Variants of a minibinder against a fungal BolA-like protein

The target is a fungal BolA-like protein: MSLNYLHSTESIIRQKLTKALSPSILEIYNDSYLHKYHAPMKNNTNLESHFRIIIVSDAFKGHGQVARHKIVYNLLKEELENGIHALQLYTKTCEEA

The starting binder is: SRKVREMEELLKLMTPGHPKEQAELLKRIEAAKSDEEKLDVQRDVYEYLGGSVEVWEEILARD

Computed backbone of the complex, before any changes:
């Protein structure tokens, strides 16, 4: 049994983005291990600090990349305040995918 | 400038839990004068805080 069933940051992100954007594709990658020197150990060992997210959703239709990014960052504001240090986003409509 | 203001707004949305880090990056953005310095800041923001290459290119292309 994996501790991943204990309301991980990744599962919260997935739930929020699925509900708000109804994406046709949603891929979430935890890249925290690639940034261990950026998040020093003196504060804590946050294994869910860096994510890369690919979102394909027609909710982005009519929005440029800045607007799309603002939509996602506002949805995940609590997670960005409390755990996520960096969030790389790739946002497309279904036509752009 | 308008580019700087848009970058600052996006940085504030990306770093709500990290006000000291946000302030340091804002200072670097305001201090960058050449296109090379701006690209260095863009790379660091992307690598440390995320976003996407596309969003930073969009902001920089508006001038």
């Amino acid at each position: 049994m994996s501790l991943n069933y204990l309301h991980s940051t990744e599962s919260i992100i997935r739930q929020k983005l699925t509900k708000a954007l109804s994406p046709s594709i949603l891929e979430i990658y935890n890249d925290s291990y690639l940034h261990k020197y950026h998040a020093p150990m003196k504060n804590n060992t946050n294994l869910e600090s860096h994510f890369r997210i690919i979102i394909v959703s027609d909710a982005f239709k009519g929005h440029g990349q800045v607007a799309r990014h603002k939509i996602v960052y506002n949805l995940l504001k609590e997670e960005l305040e409390n755990g996520i240090h960096a969030l790389q986003l790739y946002t497309k409509t279904c036509e752009e995918a | 400038s308008r580019k700087v203001r848009e970058m600052e707004e996006l940085l504030k949305l990306m770093t709500p839990g990290h006000p000291k880090e946000q302030a340091e990056l804002l200072k670097r953005i305001e201090a960058a004068k050449s296109d090379e310095e701006k690209l260095d800041v863009q790379r660091d923001v992307y690598e440390y805080l995320g976003g996407s290459v596309e969003v930073w290119e969009e902001i920089l292309a508006r001038d």

All structures and binding outcomes described here are computational predictions, and none comes from an assay.

The first design makes Y48F in binder helix 3, where Tyr48 rests against target His38. The predicted outcome is a large loss of binding relative to the starting binder, which remains the current lead. The variant cannot be placed reliably on the target. Phenylalanine lacks only the hydroxyl, so that group may matter, although the ring contact does not explain why.

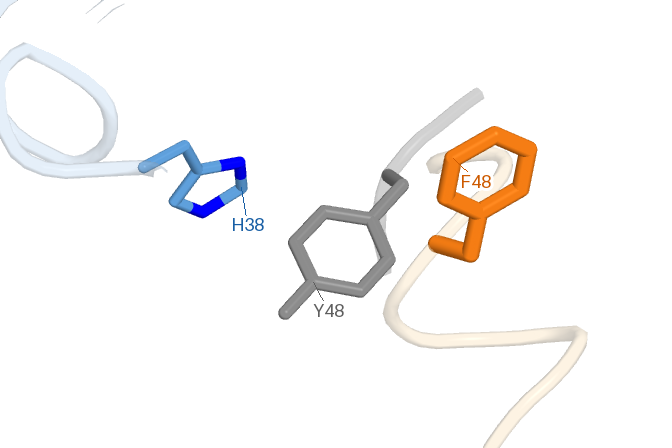
Y48F beside target His38, with the old side chain gray, the new one orange and the target blue. Throughout, dashed lines are the polar contacts of just the one model drawn; the text goes by what most predictions agree on, which may be fewer bonds.

The mutation E58I, in binder helix 4, replaces a glutamate that touches target Gln65 and Val66 and hydrogen-bonds to the Gln65 backbone. Once it is made, the binder is expected to grip more loosely than the current lead. Its position becomes uncertain. These target residues begin a helix, where exposed backbone amides probably suit a negative charge better than a hydrocarbon.

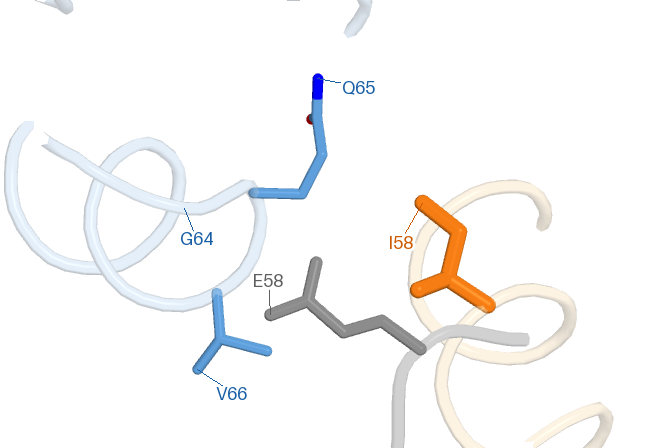
E58I with target Gly64, Gln65 and Val66.

In binder helix 1, E9F changes the glutamate that forms a salt bridge with target Lys70. This mutation greatly weakens predicted binding, and no dependable arrangement of the complex emerges. An aromatic ring cannot balance the lysine's charge, which is a likely cause.

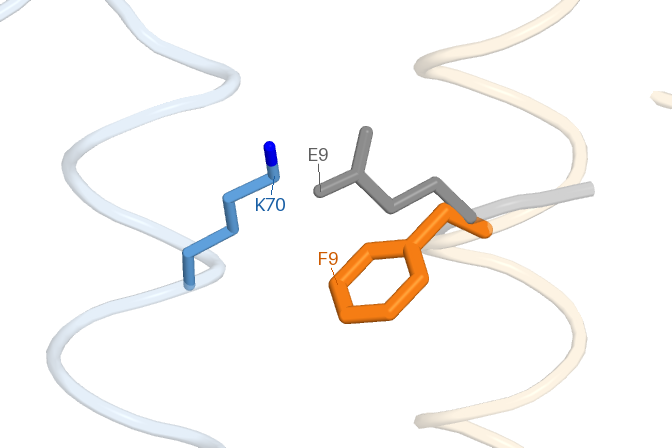
E9F beside target Lys70.

The next design carries G51R in the loop between binder helices 3 and 4. The Gly51 backbone hydrogen-bonds to target Tyr73 and to the backbones of Leu87 and Leu89. Should the binder carry arginine here, its computed affinity falls sharply. The binding mode is unresolved, but so close an approach probably depends on glycine's small size and conformational freedom.

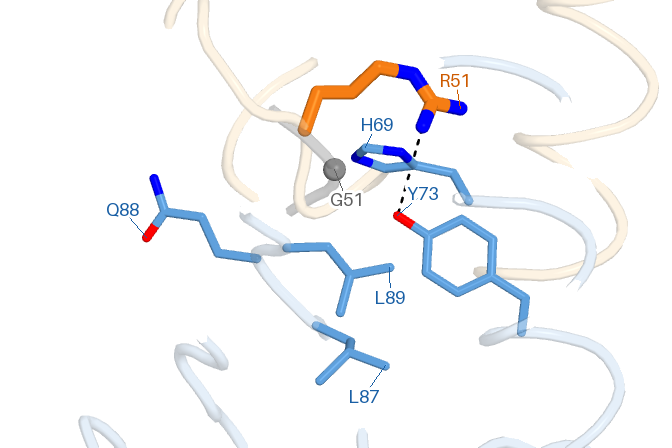
G51R among target His69, Tyr73, Leu87, Gln88 and Leu89.

With E9M, a flexible, neutral side chain replaces the binder glutamate paired with target Lys70. The modeling suggests that E9M binds far more loosely than the current lead, with no trustworthy placement. Since methionine fares as poorly as phenylalanine, the missing charge is a likelier explanation than shape.

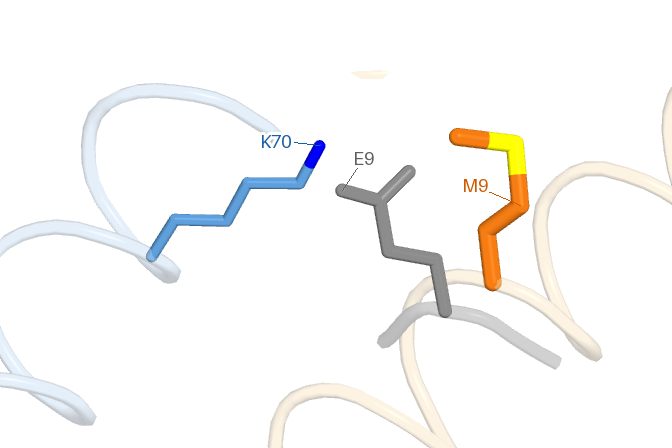
E9M overlaid on the starting binder's pose, beside target Lys70.

The mutation S52L alters a binder loop serine that hydrogen-bonds to target His69. For the binder in complex, this is predicted to be a strongly affinity-reducing change. The new contacts are uncertain, but leucine has no hydroxyl to offer and may crowd a loop that lies close to the target.

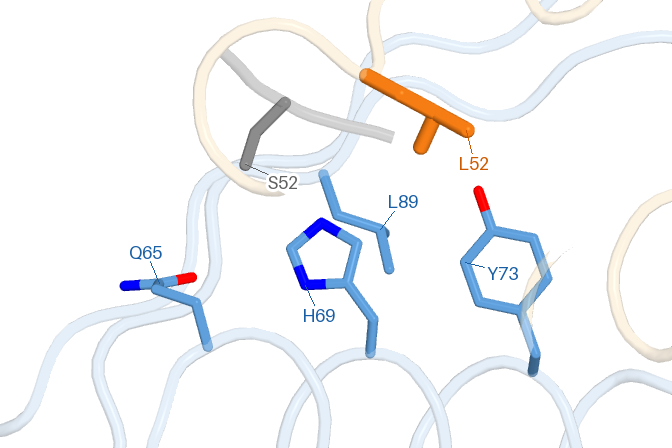
S52L with target Gln65, His69, Tyr73 and Leu89.

In binder helix 1, L10R replaces a leucine that lies against target Tyr73. The computed outcome is a large loss of binding, and the binder finds no convincing position. A charged side chain is probably a poor substitute for the nonpolar surface that leucine presents to the ring.

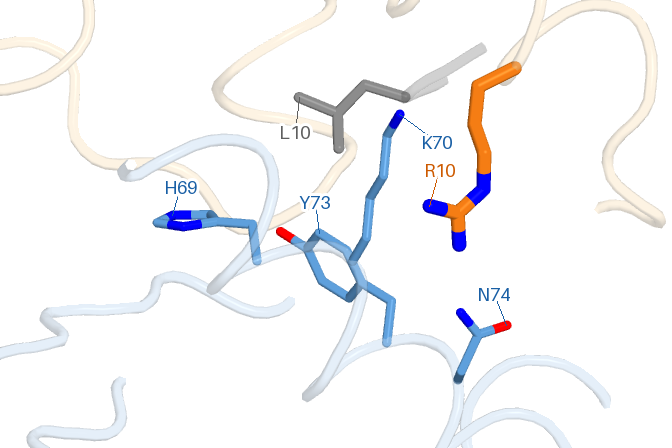
L10R overlaid on the starting binder's pose, near target His69, Lys70, Tyr73 and Asn74.

Another design combines S52T and E54I. Binder Ser52 hydrogen-bonds to target His69, while Glu54, in helix 4, touches target Gln65. Once both mutations are made, the predicted grip is much looser than that of the current lead, still the starting binder. The geometry is unsettled. Branching next to the backbone may disturb the turn into helix 4, but neither mutation can be blamed alone.

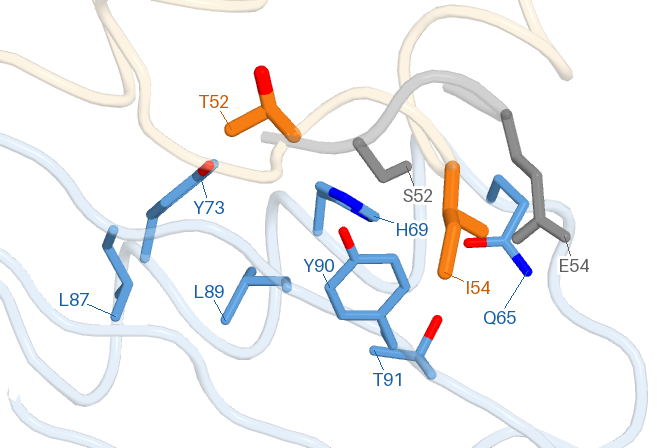
S52T and E54I overlaid on the starting binder's pose, near target Gln65, His69, Tyr73 and Leu89.

Near the binder's C-terminus, R62M replaces a loop arginine that only grazes target Val66. This mutation strengthens predicted binding, and the design becomes the current lead. Met62 makes equally little contact, but elsewhere binder Glu6 gains a salt bridge with target Lys70. The benefit may be indirect, since the local contacts do not account for it.

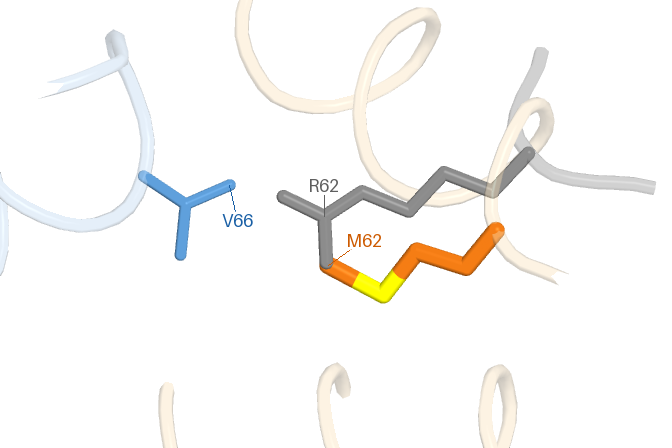
R62M beside target Val66.

On that background, L13M changes a leucine in binder helix 1 that sits against target Lys70 and Tyr73. The modeled complex suggests that it tightens binding, and it joins R62M in the current lead. Met13 keeps both partners, while binder His18 loses its hydrogen bond and packing with target His85. The flexible, unbranched methionine may fit the lysine stem and tyrosine ring more snugly.

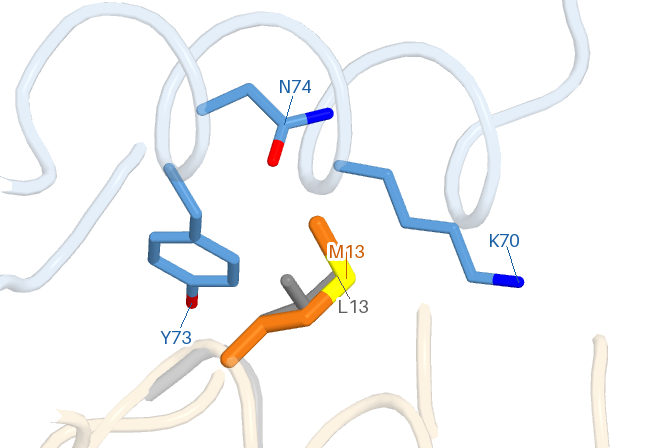
L13M with target Lys70, Tyr73 and Asn74.

The mutations E47F and L49Y come together in binder helix 3. Glu47 has no persistent target contact, and Leu49 forms a backbone-to-backbone hydrogen bond with target Leu87. For the binder in complex, the pair is predicted to be affinity-enhancing, and both enter the current lead. Tyr49 keeps the backbone bond and now meets target His85, as binder His18 does once more, while Phe47 finds no lasting partner. Aromatic packing around His85 is a plausible reason, although neither mutation is tested alone.

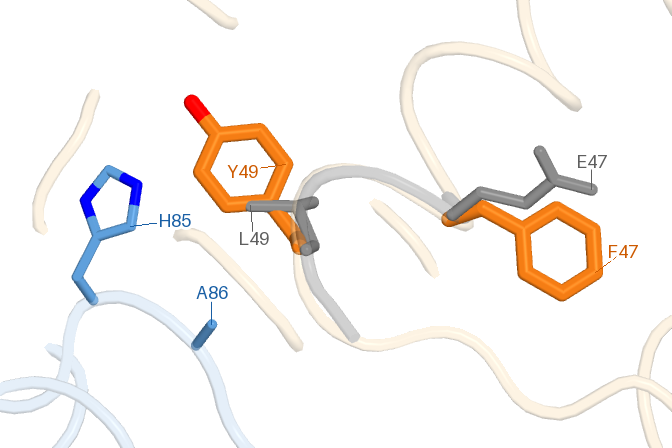
L49Y and E47F with target His85 and Ala86.

In the loop after binder helix 1, G17Y replaces a glycine that brushes target Leu80 and Glu81. The predicted outcome is a loss of binding, so glycine stays. Tyr17 reaches target Asn82 and Gly83, but binder Tyr49 loses its backbone bond to target Leu87, and binder Tyr48 and Glu58 stop packing against target His85 and Gln65, respectively. The added ring may shift the whole binder.

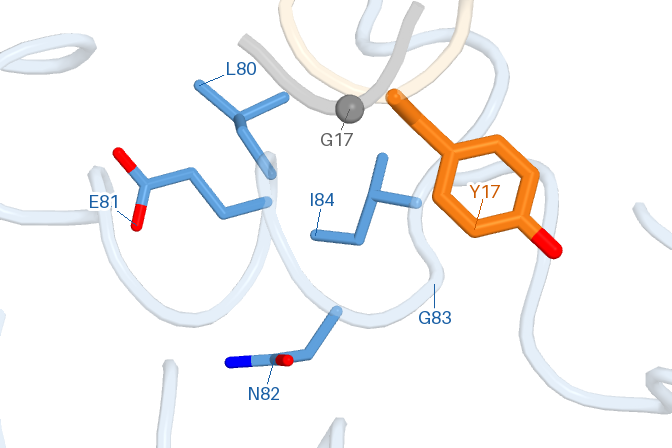
G17Y beside target Leu80, Glu81, Asn82, Gly83 and Ile84.

The next design pairs P16Y with V55Y. Binder Pro16, in that same loop, contacts target Leu80 and Glu81, and binder Val55, in helix 4, nestles among target Gln65, Val66 and His69. With both mutations made, the binder is expected to grip far more loosely than the current lead. Tyr16 hydrogen-bonds to target Asn74 and touches Lys77 and Leu80. Tyr55 keeps Gln65 and His69, but both it and binder Glu58 part from Val66. Either ring, or both, may displace helix 4.

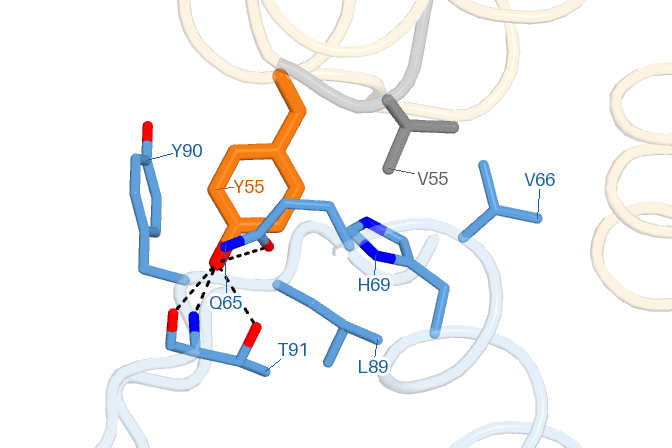
V55Y among target Gln65, Val66, His69 and Leu89.

The mutation E58D shortens the binder glutamate that now lies against target Gly64, Gln65 and Val66 and hydrogen-bonds to the backbones of the latter two. Should the binder carry it, predicted affinity holds about steady, and the current lead is kept. Asp58 only skims Gln65 and Val66, and binder Val55 loses its Val66 contact. Negative charge near the start of the target helix may therefore matter more than the exact hydrogen bonds.

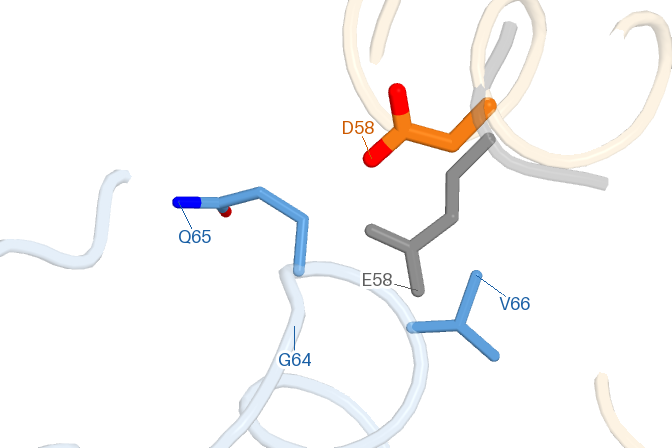
E58D with target Gly64, Gln65 and Val66.

At the same position, E58Y puts an aromatic ring in place of the glutamate bonded to the target's Gln65 and Val66 backbone. The modeled complex suggests much looser binding than the current lead's. Tyr58 touches only Val66. Binder Tyr46 gains hydrogen bonds to target Gln88 and Tyr90, but binder Glu6 loses its salt bridge, and binder His18 and Tyr48 leave target His85. Together with the isoleucine and aspartate variants, this points to a preference for an acid here.

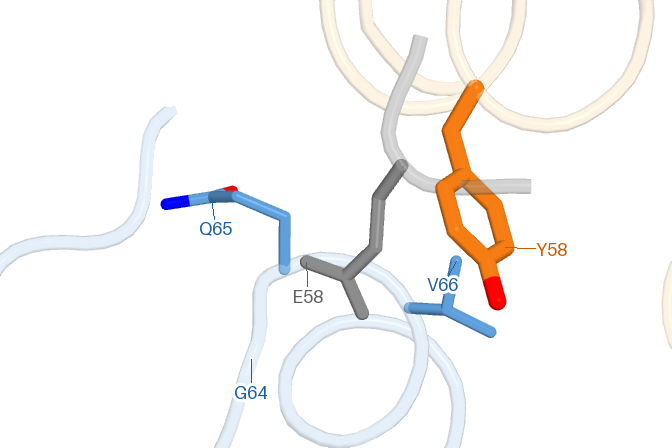
E58Y with target Gly64, Gln65 and Val66.

Another design joins Y48V with V55M. In the current lead, binder Tyr48 leans on target His85, and binder Val55 on target Gln65, Val66 and His69. For the binder in complex, the combination is computed to be strongly affinity-reducing. Met55 retains valine's partners, whereas Val48 has only a glancing contact with target Ala86, and binder Tyr49 loses its backbone bond to target Leu87. Removal of the ring may unseat helix 3, though a cost from methionine cannot be excluded.

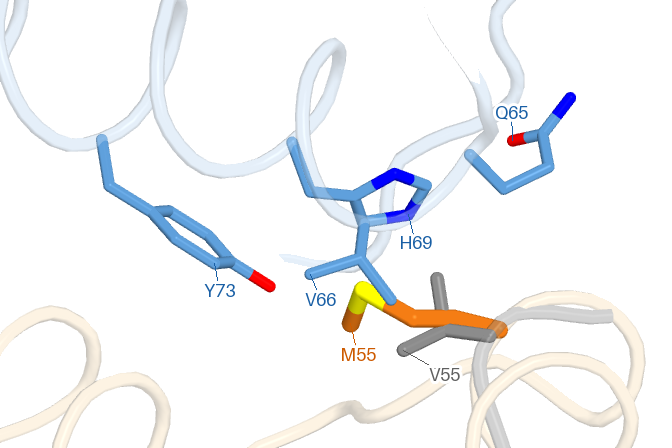
V55M among target Gln65, Val66, His69 and Tyr73.

In binder helix 1, M13R replaces the methionine lying across target Lys70 and Tyr73. This mutation weakens predicted binding and is not carried forward. Arg13 preserves both contacts and adds a hydrogen bond to target Asn74, but brings its positive charge close to Lys70. The repulsion probably outweighs the new bond.

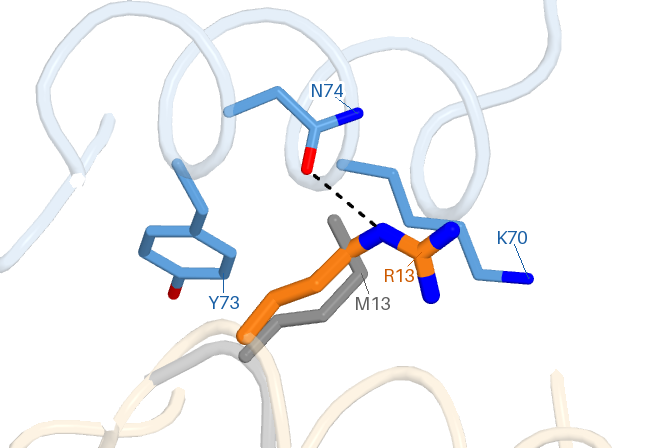
M13R with target Lys70, Tyr73 and Asn74.

The mutations P16A and H18M alter the binder loop in which Pro16 meets target Leu80 and Glu81 and His18 meets target His85. The predicted outcome is no real change in binding, and the current lead stands. Ala16 scarcely reaches proline's partners, while Met18 maintains the His85 contact. Binder Gly17 gains a backbone hydrogen bond with target Leu80, but binder Tyr48 leaves His85 and Tyr49 loses its bond to target Leu87. These gains and losses may roughly cancel.

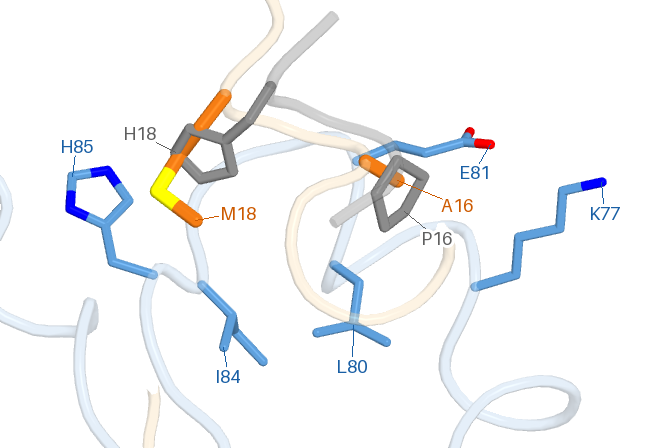
P16A and H18M with target Lys77, Leu80, Glu81, Ile84 and His85.

The next design combines E9W and V55R. Binder Glu9 lies against target Lys70 in a salt bridge, and binder Val55 contacts target Gln65, Val66 and His69. Once both mutations are made, the binder is expected to hold the target far more loosely than the current lead does. No reliable complex results. Losing the charge pair fits the other Glu9 variants, and arginine may be too large for valine's site, but their shares cannot be separated.

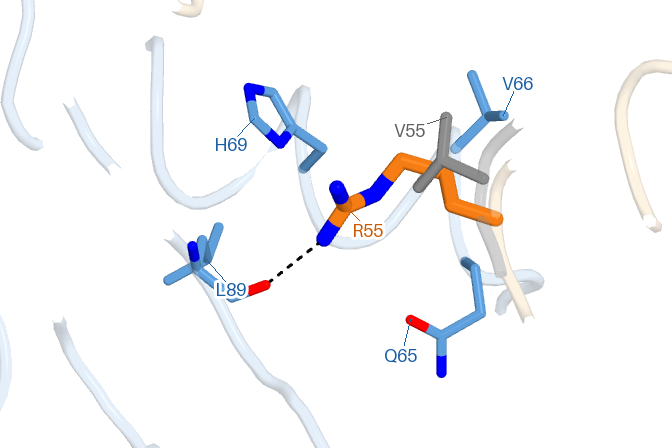
V55R among target Gln65, Val66, His69 and Leu89.

The best design overall carries L13M, E47F, L49Y and R62M. It is predicted to bind far better than the starting binder, and its interface is modeled with confidence.

Its sequence is: SRKVREMEELLKMMTPGHPKEQAELLKRIEAAKSDEEKLDVQRDVYFYYGGSVEVWEEILAMD

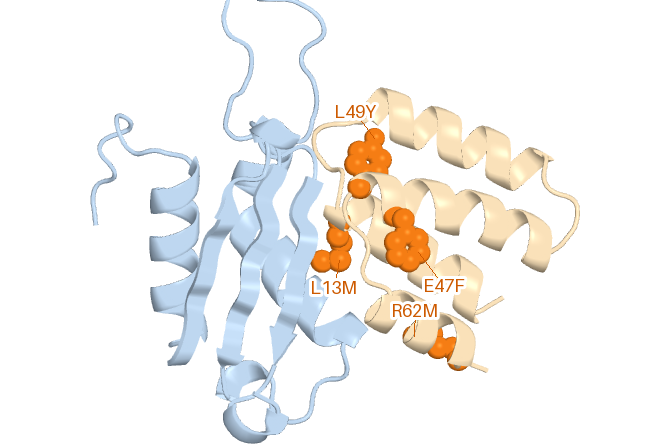
The whole final complex, with the target pale blue, the binder pale orange and the side chains that differ from the start as orange spheres.

Around target Lys70 and Tyr73, the predictions favor a binder that combines negative charge with nonpolar packing. Binder Glu6 and Glu9 pair with the lysine, while Leu10, Met13 and Met14 cover the tyrosine, with methionine preferred to leucine at position 13. Where that target helix begins, at Gln65 and Val66, they favor an acid at binder position 58, alongside the nonpolar Val55 and Ile59.

At target His85, the favored arrangement gathers the rings of binder His18, Tyr48 and Tyr49, with the Tyr49 backbone bonded to target Leu87. The adjoining binder loop fares best with the small Gly51 and Ser52, although their starting hydrogen bonds are not evident in the final complex. Binder Phe47 and Met62 belong to the best design without any clear interface role.

The predictions argue against removing the charge at binder positions 9 or 58, placing arginine at 10 or 13, trimming Tyr48, or adding bulk at 17, 51 or 52. Larger residues at position 55 also appear unfavorable, though they are seen only alongside other mutations.